The starting design was a 121-residue nanobody set against a bacterial N-acetyltransferase domain-containing protein, with all three of its CDR loops reaching one largely helical face. All structures and binding effects described here were predicted, and none was measured.

Target sequence: MKHSQFRASGVRLSVVSPDSPAAQYCLERYFEELAARFESGYDPALGISATPAELTPPQGYFVVATLDEEPIGCGALKCHAAHGEIKRMWVAKSARGLGLGARILLHLEDLARQRRLPLLRLETNKALTEAQALYRRHGFREVPAFNDEPYAQHWFEKALA

Starting nanobody: QVQLVESGGGLVQAGGSLRLSCTASGYISHIFRMAWYRQAPGKERELVAAISYYKDTKYADSVKGRFTISRDNTKNTVSLQMDSLKPEDTAVYYCNAKTLDRETLGVRSFWGQGTQVTVSS

The two are predicted to dock like this:
Amino acid sequence: MKHSQFRASGVRLSVVSPDSPAAQYCLERYFEELAARFESGYDPALGISATPAELTPPQGYFVVATLDEEPIGCGALKCHAAHGEIKRMWVAKSARGLGLGARILLHLEDLARQRRLPLLRLETNKALTEAQALYRRHGFREVPAFNDEPYAQHWFEKALA
Amino acid sequence: QVQLVESGGGLVQAGGSLRLSCTASGYISHIFRMAWYRQAPGKERELVAAISYYKDTKYADSVKGRFTISRDNTKNTVSLQMDSLKPEDTAVYYCNAKTLDRETLGVRSFWGQGTQVTVSS
């Protein structure tokens, strides 16, 4: 049995600058994991990126989860006129299976609701099956492609009430 | 800009060893991943081994147990110890480094010019 209650009680979620050391650490771990999972076909130069301004309020938000000041997960929300776009979801291997991905996702949803965005969108790679399960469990439905992200095969939406 | 300089290639008999080294120089961003790739004539470039800033490693199945990747984060140097070399390991070996692009929050990838490794039977 994992010690999820211990980790959950000490975990803090905060909105930070995407240029902050914590955000940079998370982004590096995120891209390292993508490279490891997709090595035979992954070229990170081909992926669609987001600028720091796009992930800074009011254009967006970068959220970091920390435990004892160590970054252990992240996610970002980019705000468009009529929807929010979730990007850069990552959870440290040591923190997986403890519900941290769901906590980050719900925090981003809360931010989107505070911005009165009626819709959330995201895309993901077919190899990231655990991420797909997370999104479906939290009310996202799969939809036709809405962008040209070269590493995505699955696109999701969730209406916000 | 980051520049990568490889060394340590050459000719070796089957069963022998070589150690490749690659040093990143120039304007040095934090390099979160360094890797060795190889390309034999008529074949596609393939990953040989990779190592993160945090020392997590990945190896191609064909080299597991024979090759060891390591890095020195202070010097931005990655090394590949190649033991029990086989003629099939003959290729040009390329160093690769990945950094976070602060302007796009994406990845920049840098490549060395390559170093020839030839394993004679």
């Amino acid at each position: 049995m994992k010690h999820s209650q211990f980790r959950a009680s000490g975990v803090r979620l905060s909105v930070v600058s995407p240029d902050s050391p914590a955000a940079q650490y998370c982004l590096e771990r995120y891209f390292e994991e993508l490279a490891a999972r997709f090595e035979s076909g992954y070229d990170p130069a081909l992926g669609i990126s987001a600028t720091p301004a796009e992930l800074t309020p009011p254009q967006g938000y970068f959220v970091v989860a920390t435990l004892d000041e160590e970054p252990i997960g992240c996610g970002a929300l980019k705000c468009h006129a009529a929807h929010g776009e979730i990007k850069r979801m990552w959870v440290a291997k040591s923190a997986r299976g403890l519900g941290l991905g769901a906590r980050i996702l719900l925090h981003l949803e809360d931010l989107a609701r505070q911005r009165r965005l009626p819709l959330l969108r995201l895309e993901t790679n077919k190899a990231l099956t655990e991420a797909q399960a997370l999104y479906r469990r939290h009310g996202f439905r799969e939809v036709p492609a809405f962008n040209d992200e070269p590493y995505a095969q699955h696109w999701f939406e969730k209406a916000l009430a | 800009q980051v520049q990568l300089v490889e060394s340590g290639g050459g000719l070796v008999q089957a069963g022998g060893s070589l150690r490749l080294s690659c040093t990143a120089s120039g304007y040095i961003s934090h390099i979160f991943r360094m890797a060795w790739y190889r390309q034999a004539p008529g074949k596609e470039r393939e990953l040989v081994a990779a190592i993160s800033y945090y020392k997590d490693t990945k190896y191609a199945d064909s080299v597991k147990g024979r090759f060891t990747i390591s890095r020195d984060n202070t010097k931005n140097t990655v090394s590949l110890q190649m033991d029990s070399l086989k003629p099939e390991d003959t290729a040009v070996y390329y160093c690769n480094a990945k950094t976070l692009d602060r302007e796009t929050l994406g990845v920049r990838s840098f490549w060395g010019q390559g170093t020839q490794v030839t394993v004679s039977s």

Residues are numbered sequentially along each chain, without an antibody scheme. The binder's CDR1 and CDR2 lay along the target helix carrying Glu28, Arg29 and Glu32, while CDR3 covered a greasier patch around the target's Leu27, Phe31 and Pro52. Each design mutated the best sequence so far, called the parent sequence.

## Design 1: D56T/R102D/L105K

The binder's Asp56 formed a salt bridge with target Arg29, its Arg102 grazed the surface, and its Leu105 nestled among target Pro18, Leu27, Thr51 and Pro52. The triple mutant was predicted to be a far weaker hit than the parent sequence. It had no reliable placement. Putting lysine in a hydrophobic site is a plausible cause, though the mutations cannot be separated.

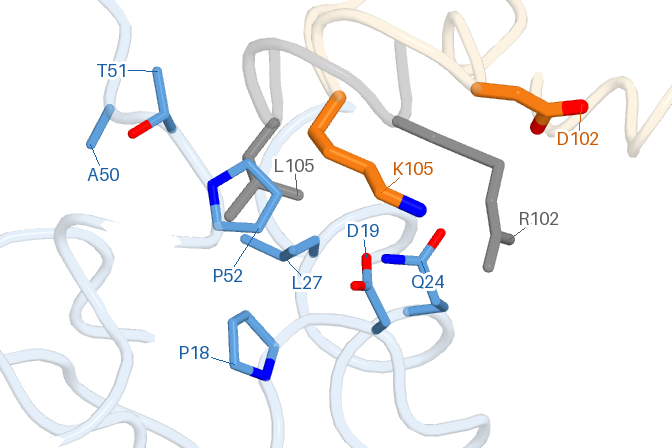
L105K and R102D overlaid on the parent's pose near target Pro18, Asp19, Leu27 and Pro52, with old side chains gray, new ones orange and target residues blue. Each close-up shows one of several predicted models, with close polar atoms joined by dashes; only those that persist from model to model count as bonds in the text.

## Design 2: E103R

Glu103 in CDR3 only brushed the target's Thr51 and Pro52. The E103R variant was a much worse predicted binder than the parent sequence. Its position on the target became uncertain, and such light contacts do not explain why.

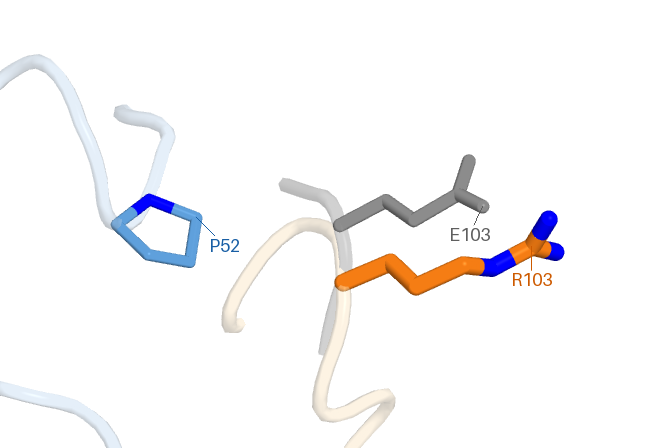
E103R beside target Pro52.

## Design 3: L100T

The binder's Leu100 rested against target Gln24, Leu27 and Phe31. L100T made predicted binding far weaker. No convincing complex emerged, probably because the shorter, more polar threonine could not fill the patch as leucine had.

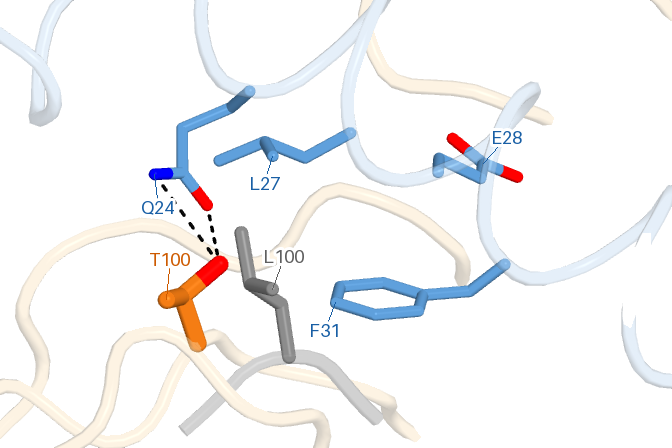
L100T with target Gln24, Leu27, Glu28 and Phe31.

## Design 4: S52D

Ser52 in CDR2 hydrogen-bonded to the target's Glu32. With S52D, the modelled association deteriorated sharply. The nanobody had no settled orientation, likely because a small hydrogen-bonding partner had become a negative charge facing another.

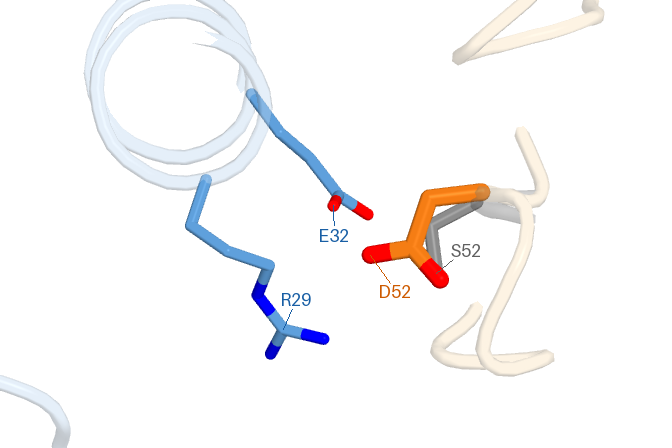
S52D overlaid on the parent's pose, near target Arg29 and Glu32.

## Design 5: R33T/T99I/E103S

The binder's Arg33 leaned on target Ala35, its Thr99 had no consistent contact, and its Glu103 skimmed target Thr51 and Pro52. The combination was a predicted regression from the parent sequence. Thr33 only grazed target Glu32, while the other two positions behaved as before. Losing the Ala35 contact may have outweighed a new one between binder Val107 and target Tyr42.

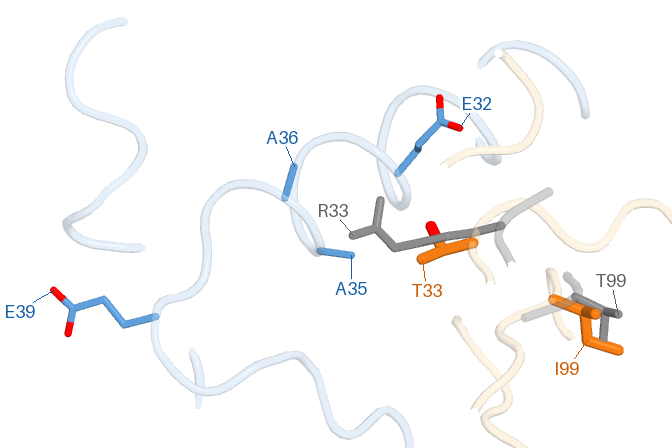
R33T and T99I with target Glu32, Ala35, Ala36 and Glu39.

## Design 6: Y54S

The ring of the binder's Tyr54 lay against target Tyr25 and Arg29. The Y54S binder was predicted to be a weaker hit than the parent sequence. Serine made no steady contact, and binder Asp56 lost its salt bridge to Arg29, suggesting that the ring also helped hold that arginine in place.

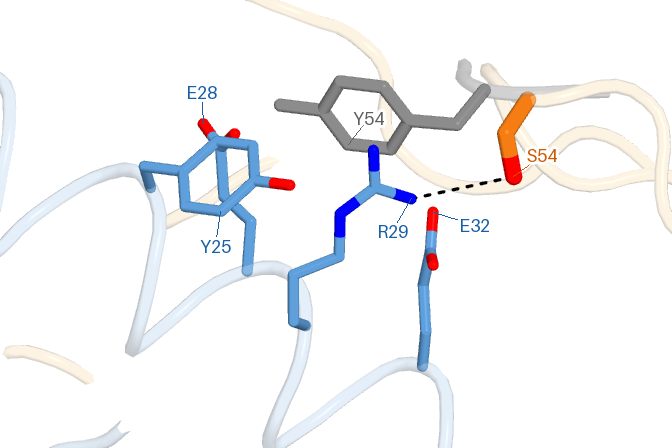
Y54S with target Tyr25, Glu28, Arg29 and Glu32.

## Design 7: F32I/Y54E/L100I

The binder's Phe32 sat against target Glu28, Phe31 and Glu32, its Tyr54 against Tyr25 and Arg29, and its Leu100 against Gln24, Leu27 and Phe31. This variant was a far worse predicted binder than the parent sequence. It could not be placed with confidence. Two rings were removed and a leucine reshaped at once, so no single mutation can be blamed.

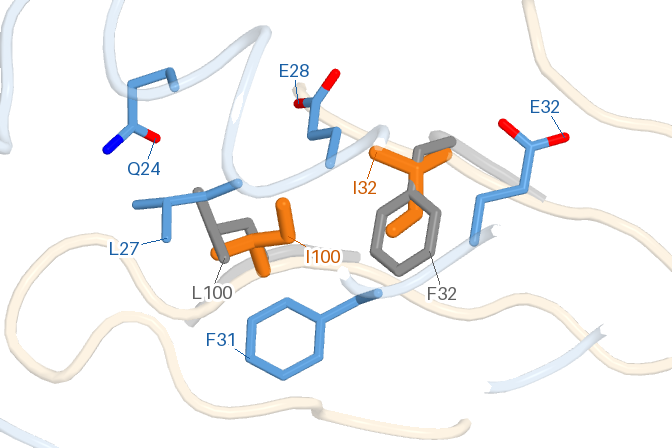
L100I and F32I overlaid on the parent's pose, near target Leu27, Glu28, Phe31 and Glu32.

## Design 8: H30S

His30 in CDR1 lay against the target's Glu28 and hydrogen-bonded to it. H30S weakened predicted binding greatly. The binding mode became uncertain, perhaps because serine is too short to reach the carboxylate and offers little surface to rest on it.

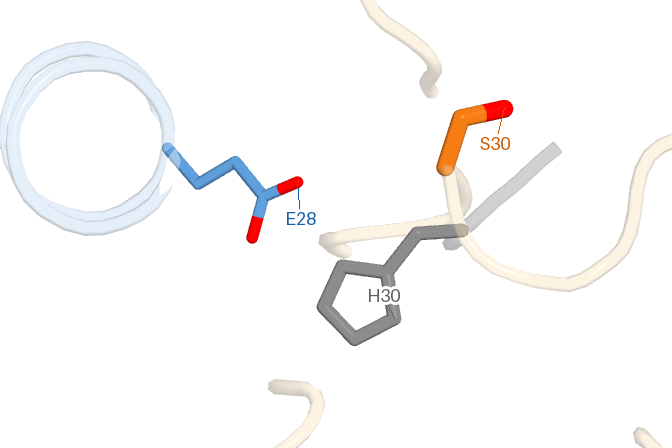
H30S overlaid on the parent's pose, beside target Glu28.

## Design 9: R33D/L100F/R102W

The binder's Arg33 touched target Ala35, its Leu100 covered the Leu27 and Phe31 patch, and its Arg102 lightly met Asp19, Gln24 and Pro52. With these mutations, the modelled association deteriorated. No dependable pose remained. An aspartate near an acidic surface could have contributed, as could crowding by the two new rings.

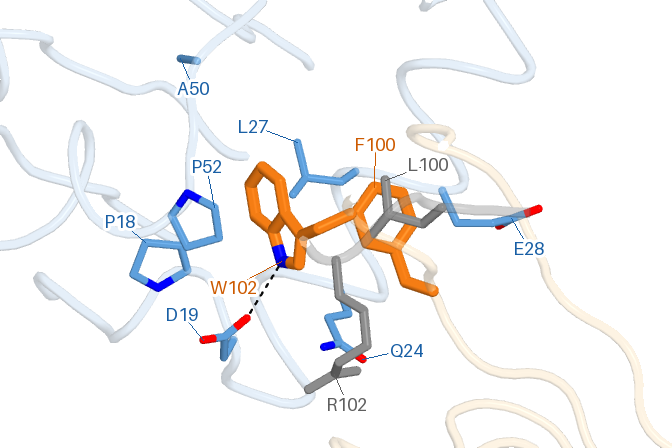
R102W and L100F with target Pro18, Asp19, Gln24, Leu27 and Pro52.

## Design 10: S29G

Ser29 in CDR1 had no lasting contact with the target. S29G was a predicted improvement and became the parent sequence. Glycine made no contact either, but the target's Glu39 gained a salt bridge from binder Arg33 and a hydrogen bond from binder Tyr37. Glycine's backbone freedom may have let the loop, and with it the nanobody, settle differently.

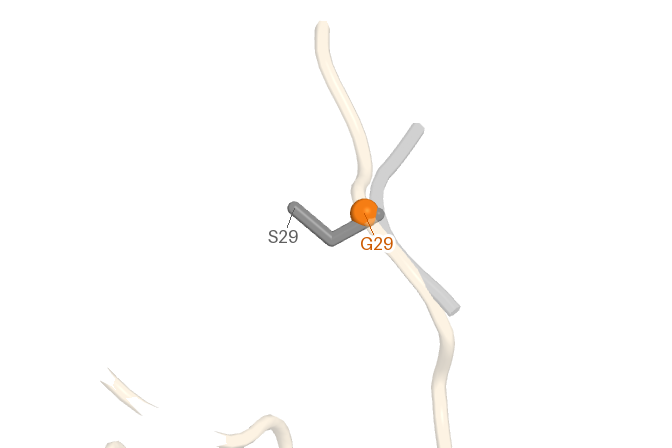
S29G, with no target residue close enough to be drawn.

## Design 11: S52D/K58P/S109T

In the new parent, Ser52 touched target Glu32, Lys58 hydrogen-bonded to the backbone of target Ala36, and Ser109 brushed target Asp43. The mutant was predicted to be a much weaker hit than the parent sequence. It found no clear pose. S52D had been costly alone and might suffice here, though proline would also forfeit the lysine's hydrogen bond.

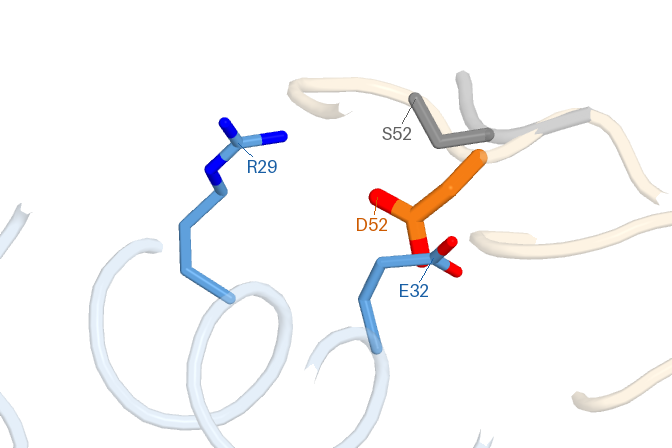
S52D overlaid on the parent's pose, alongside target Arg29 and Glu32.

## Design 12: S52G

The binder's Ser52 sat directly against target Glu32. The S52G variant was a far worse predicted binder than the parent sequence. Its placement was unreliable. Since glycine adds no charge, repulsion cannot be the whole story at this position, and serine's own fit probably mattered.

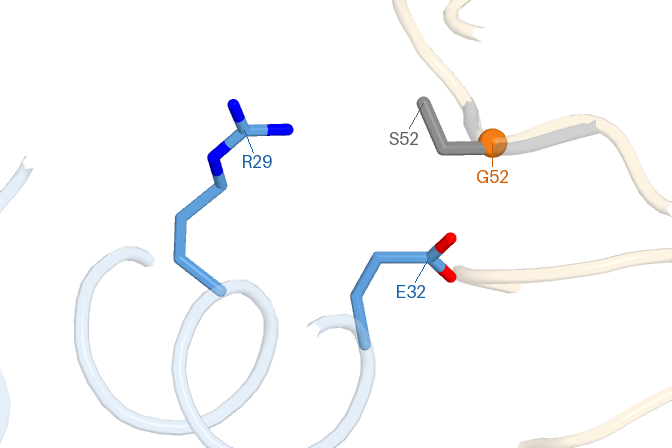
S52G overlaid on the parent's pose, near target Arg29 and Glu32.

## Design 13: K58M/E103V/V107W

The binder's Lys58 bonded to target Ala36, its Glu103 grazed Thr51 and Pro52, and its Val107 touched Phe31. Together these mutations made predicted binding much weaker. No trustworthy complex formed in the model. Tryptophan may have overfilled valine's space, and methionine lacks lysine's hydrogen-bond donor, but neither was tested alone.

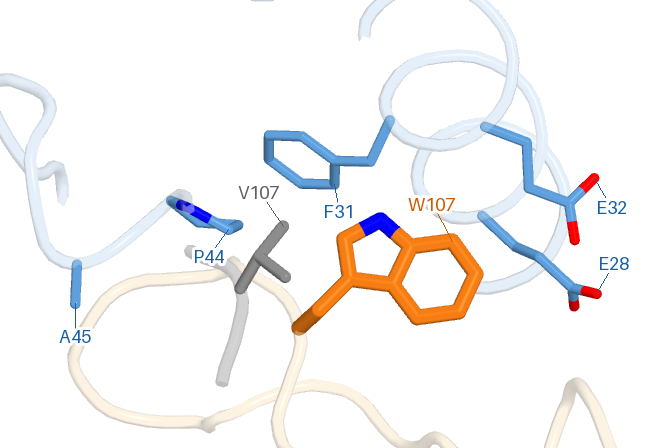
V107W with target Glu28, Phe31, Glu32 and Pro44.

## Design 14: Y54F

The binder's Tyr54 still lay on target Tyr25 and Arg29. With Y54F, the modelled association deteriorated markedly. Phenylalanine kept both contacts, yet target Glu39 lost its interactions with binder Arg33, Tyr37 and Leu47. The hydroxyl may help set the nanobody's angle, though the local contacts do not account for so large a drop.

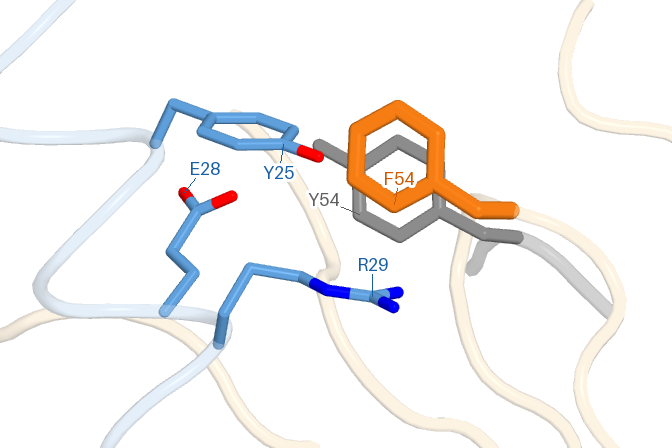
Y54F with target Tyr25, Glu28 and Arg29.

## Design 15: R33Y/K55G/R108L

The binder's Arg33 touched target Ala35 and formed salt bridges with Glu32 and Glu39, while its Lys55 and Arg108 had no steady partners. The trio was a predicted improvement and became the parent sequence.

Tyr33 kept the Ala35 contact, and binder Ser52 regained its hydrogen bond to Glu32. Gly55 and Leu108 made no steady contact. The salt bridges were gone, as were the Glu39 contacts of binder Tyr37 and Leu47, so these were apparently dispensable in this combination. Which mutation helped is unresolved.

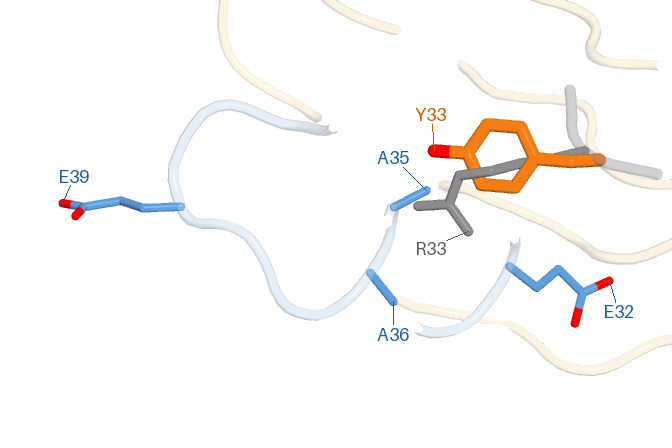
R33Y with target Glu32, Ala35, Ala36 and Glu39.

## Design 16: K98L

Lys98 in CDR3 lightly touched the target's Ala35 and Tyr42. The K98L binder was predicted to be a stronger hit and became the parent sequence.

Leucine itself only grazed Ala35, and binder Ser52 loosened against Glu32. However, the framework engaged a target loop: binder Tyr37 met Ser40 and Gly41, and binder Arg45 made a backbone hydrogen bond to Ser40. Removing a charge from the edge of the interface may have let these surfaces close up.

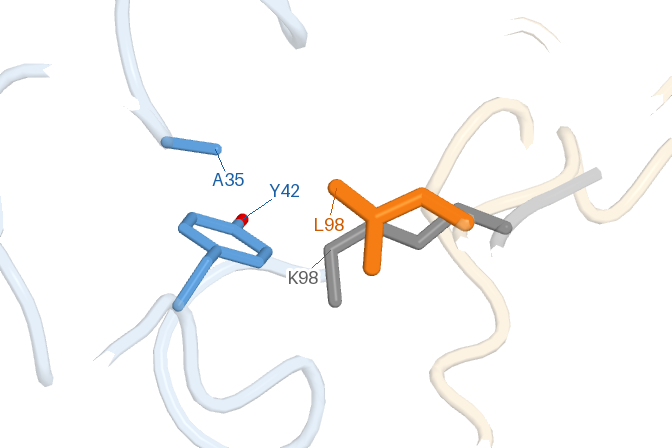
K98L with target Ala35 and Tyr42.

## Design 17: S52N/Y54D/L105F

The binder's Ser52 now just brushed target Glu32, and its Tyr54 had added a hydrogen bond to Glu28. Its Leu105 sat among target Pro18, Leu27, Thr51, Pro52 and Leu55, with a backbone hydrogen bond to Arg88. This variant was a much worse predicted binder than the parent sequence.

Asn52 hydrogen-bonded to Glu32, but Asp54 made no steady contact, and Phe105 lost Thr51, Leu55 and Arg88 while gaining Asp19. Binder Leu100 left Gln24, and the Asp56 salt bridge vanished, as it had with Y54S. The losses around positions 54 and 105 seem the likelier causes.

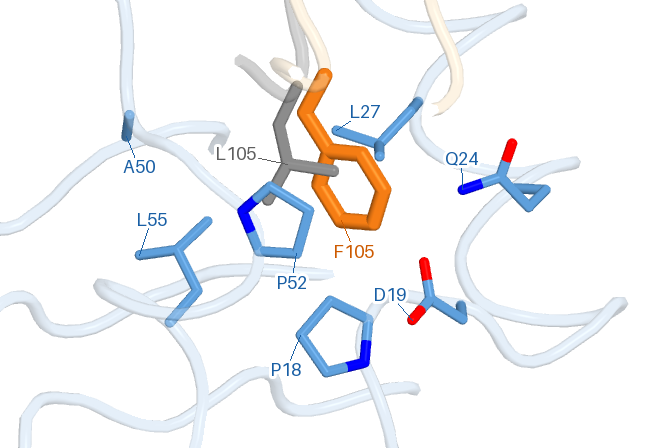
L105F with target Pro18, Asp19, Leu27, Pro52 and Leu55.

## Design 18: D56N

The binder's Asp56 paired with target Arg29 but also sat near the like-charged Glu32. D56N left predicted binding about the same, and the parent sequence was kept. Asparagine gave up the salt bridge and hydrogen-bonded to Glu32 instead, so lost attraction and relieved repulsion may have cancelled.

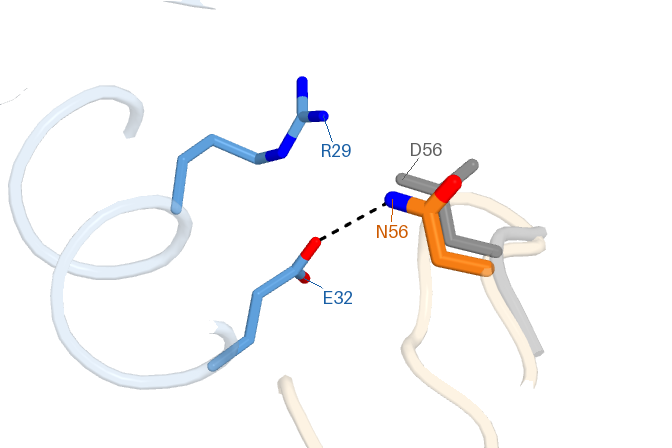
D56N with target Arg29 and Glu32.

## The resulting nanobody

The best was design 16, carrying S29G/R33Y/K55G/K98L/R108L. It had a confidently modelled interface and was predicted to bind far better than the start.

Final sequence: QVQLVESGGGLVQAGGSLRLSCTASGYIGHIFYMAWYRQAPGKERELVAAISYYGDTKYADSVKGRFTISRDNTKNTVSLQMDSLKPEDTAVYYCNALTLDRETLGVLSFWGQGTQVTVSS

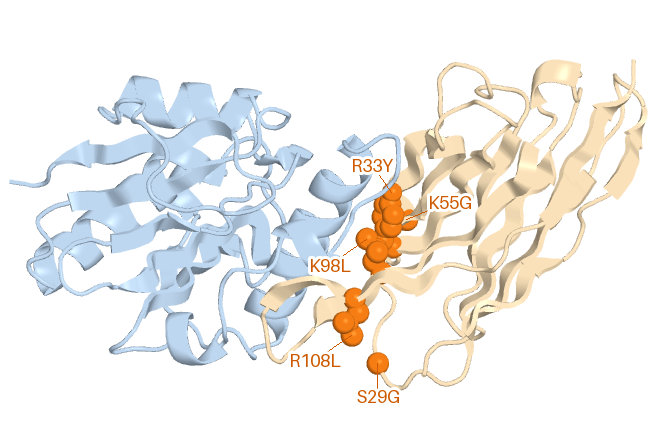
The final complex, with the target pale blue, the binder pale orange and side chains that differ from the start as orange spheres.

## What this target wants

Against the target's Leu27, Phe31 and Pro52, the predictions favor keeping the binder's aliphatic Leu100, Leu105 and Val107, with Phe32 alongside. Along the target's charged helix, they favor His30 at Glu28, a small hydroxyl-bearing Ser52 near Glu32, and Tyr54, complete with its hydroxyl, over Tyr25 and Arg29. Binder position 56 accepted either aspartate or asparagine.

Around that core, they favor glycine at binder position 29 and leucine at 98, both of which brought more framework contact with the target's Glu39 to Gly41 loop. Tyr33, Gly55 and Leu108 are supported only as a group.

The predictions argue against an acid or glycine at position 52, a shorter side chain at 30 or 100, replacing Tyr54, and arginine at 103. Charge at 105 and large rings at 100, 105 or 107 also look risky, although each was tried only alongside other mutations.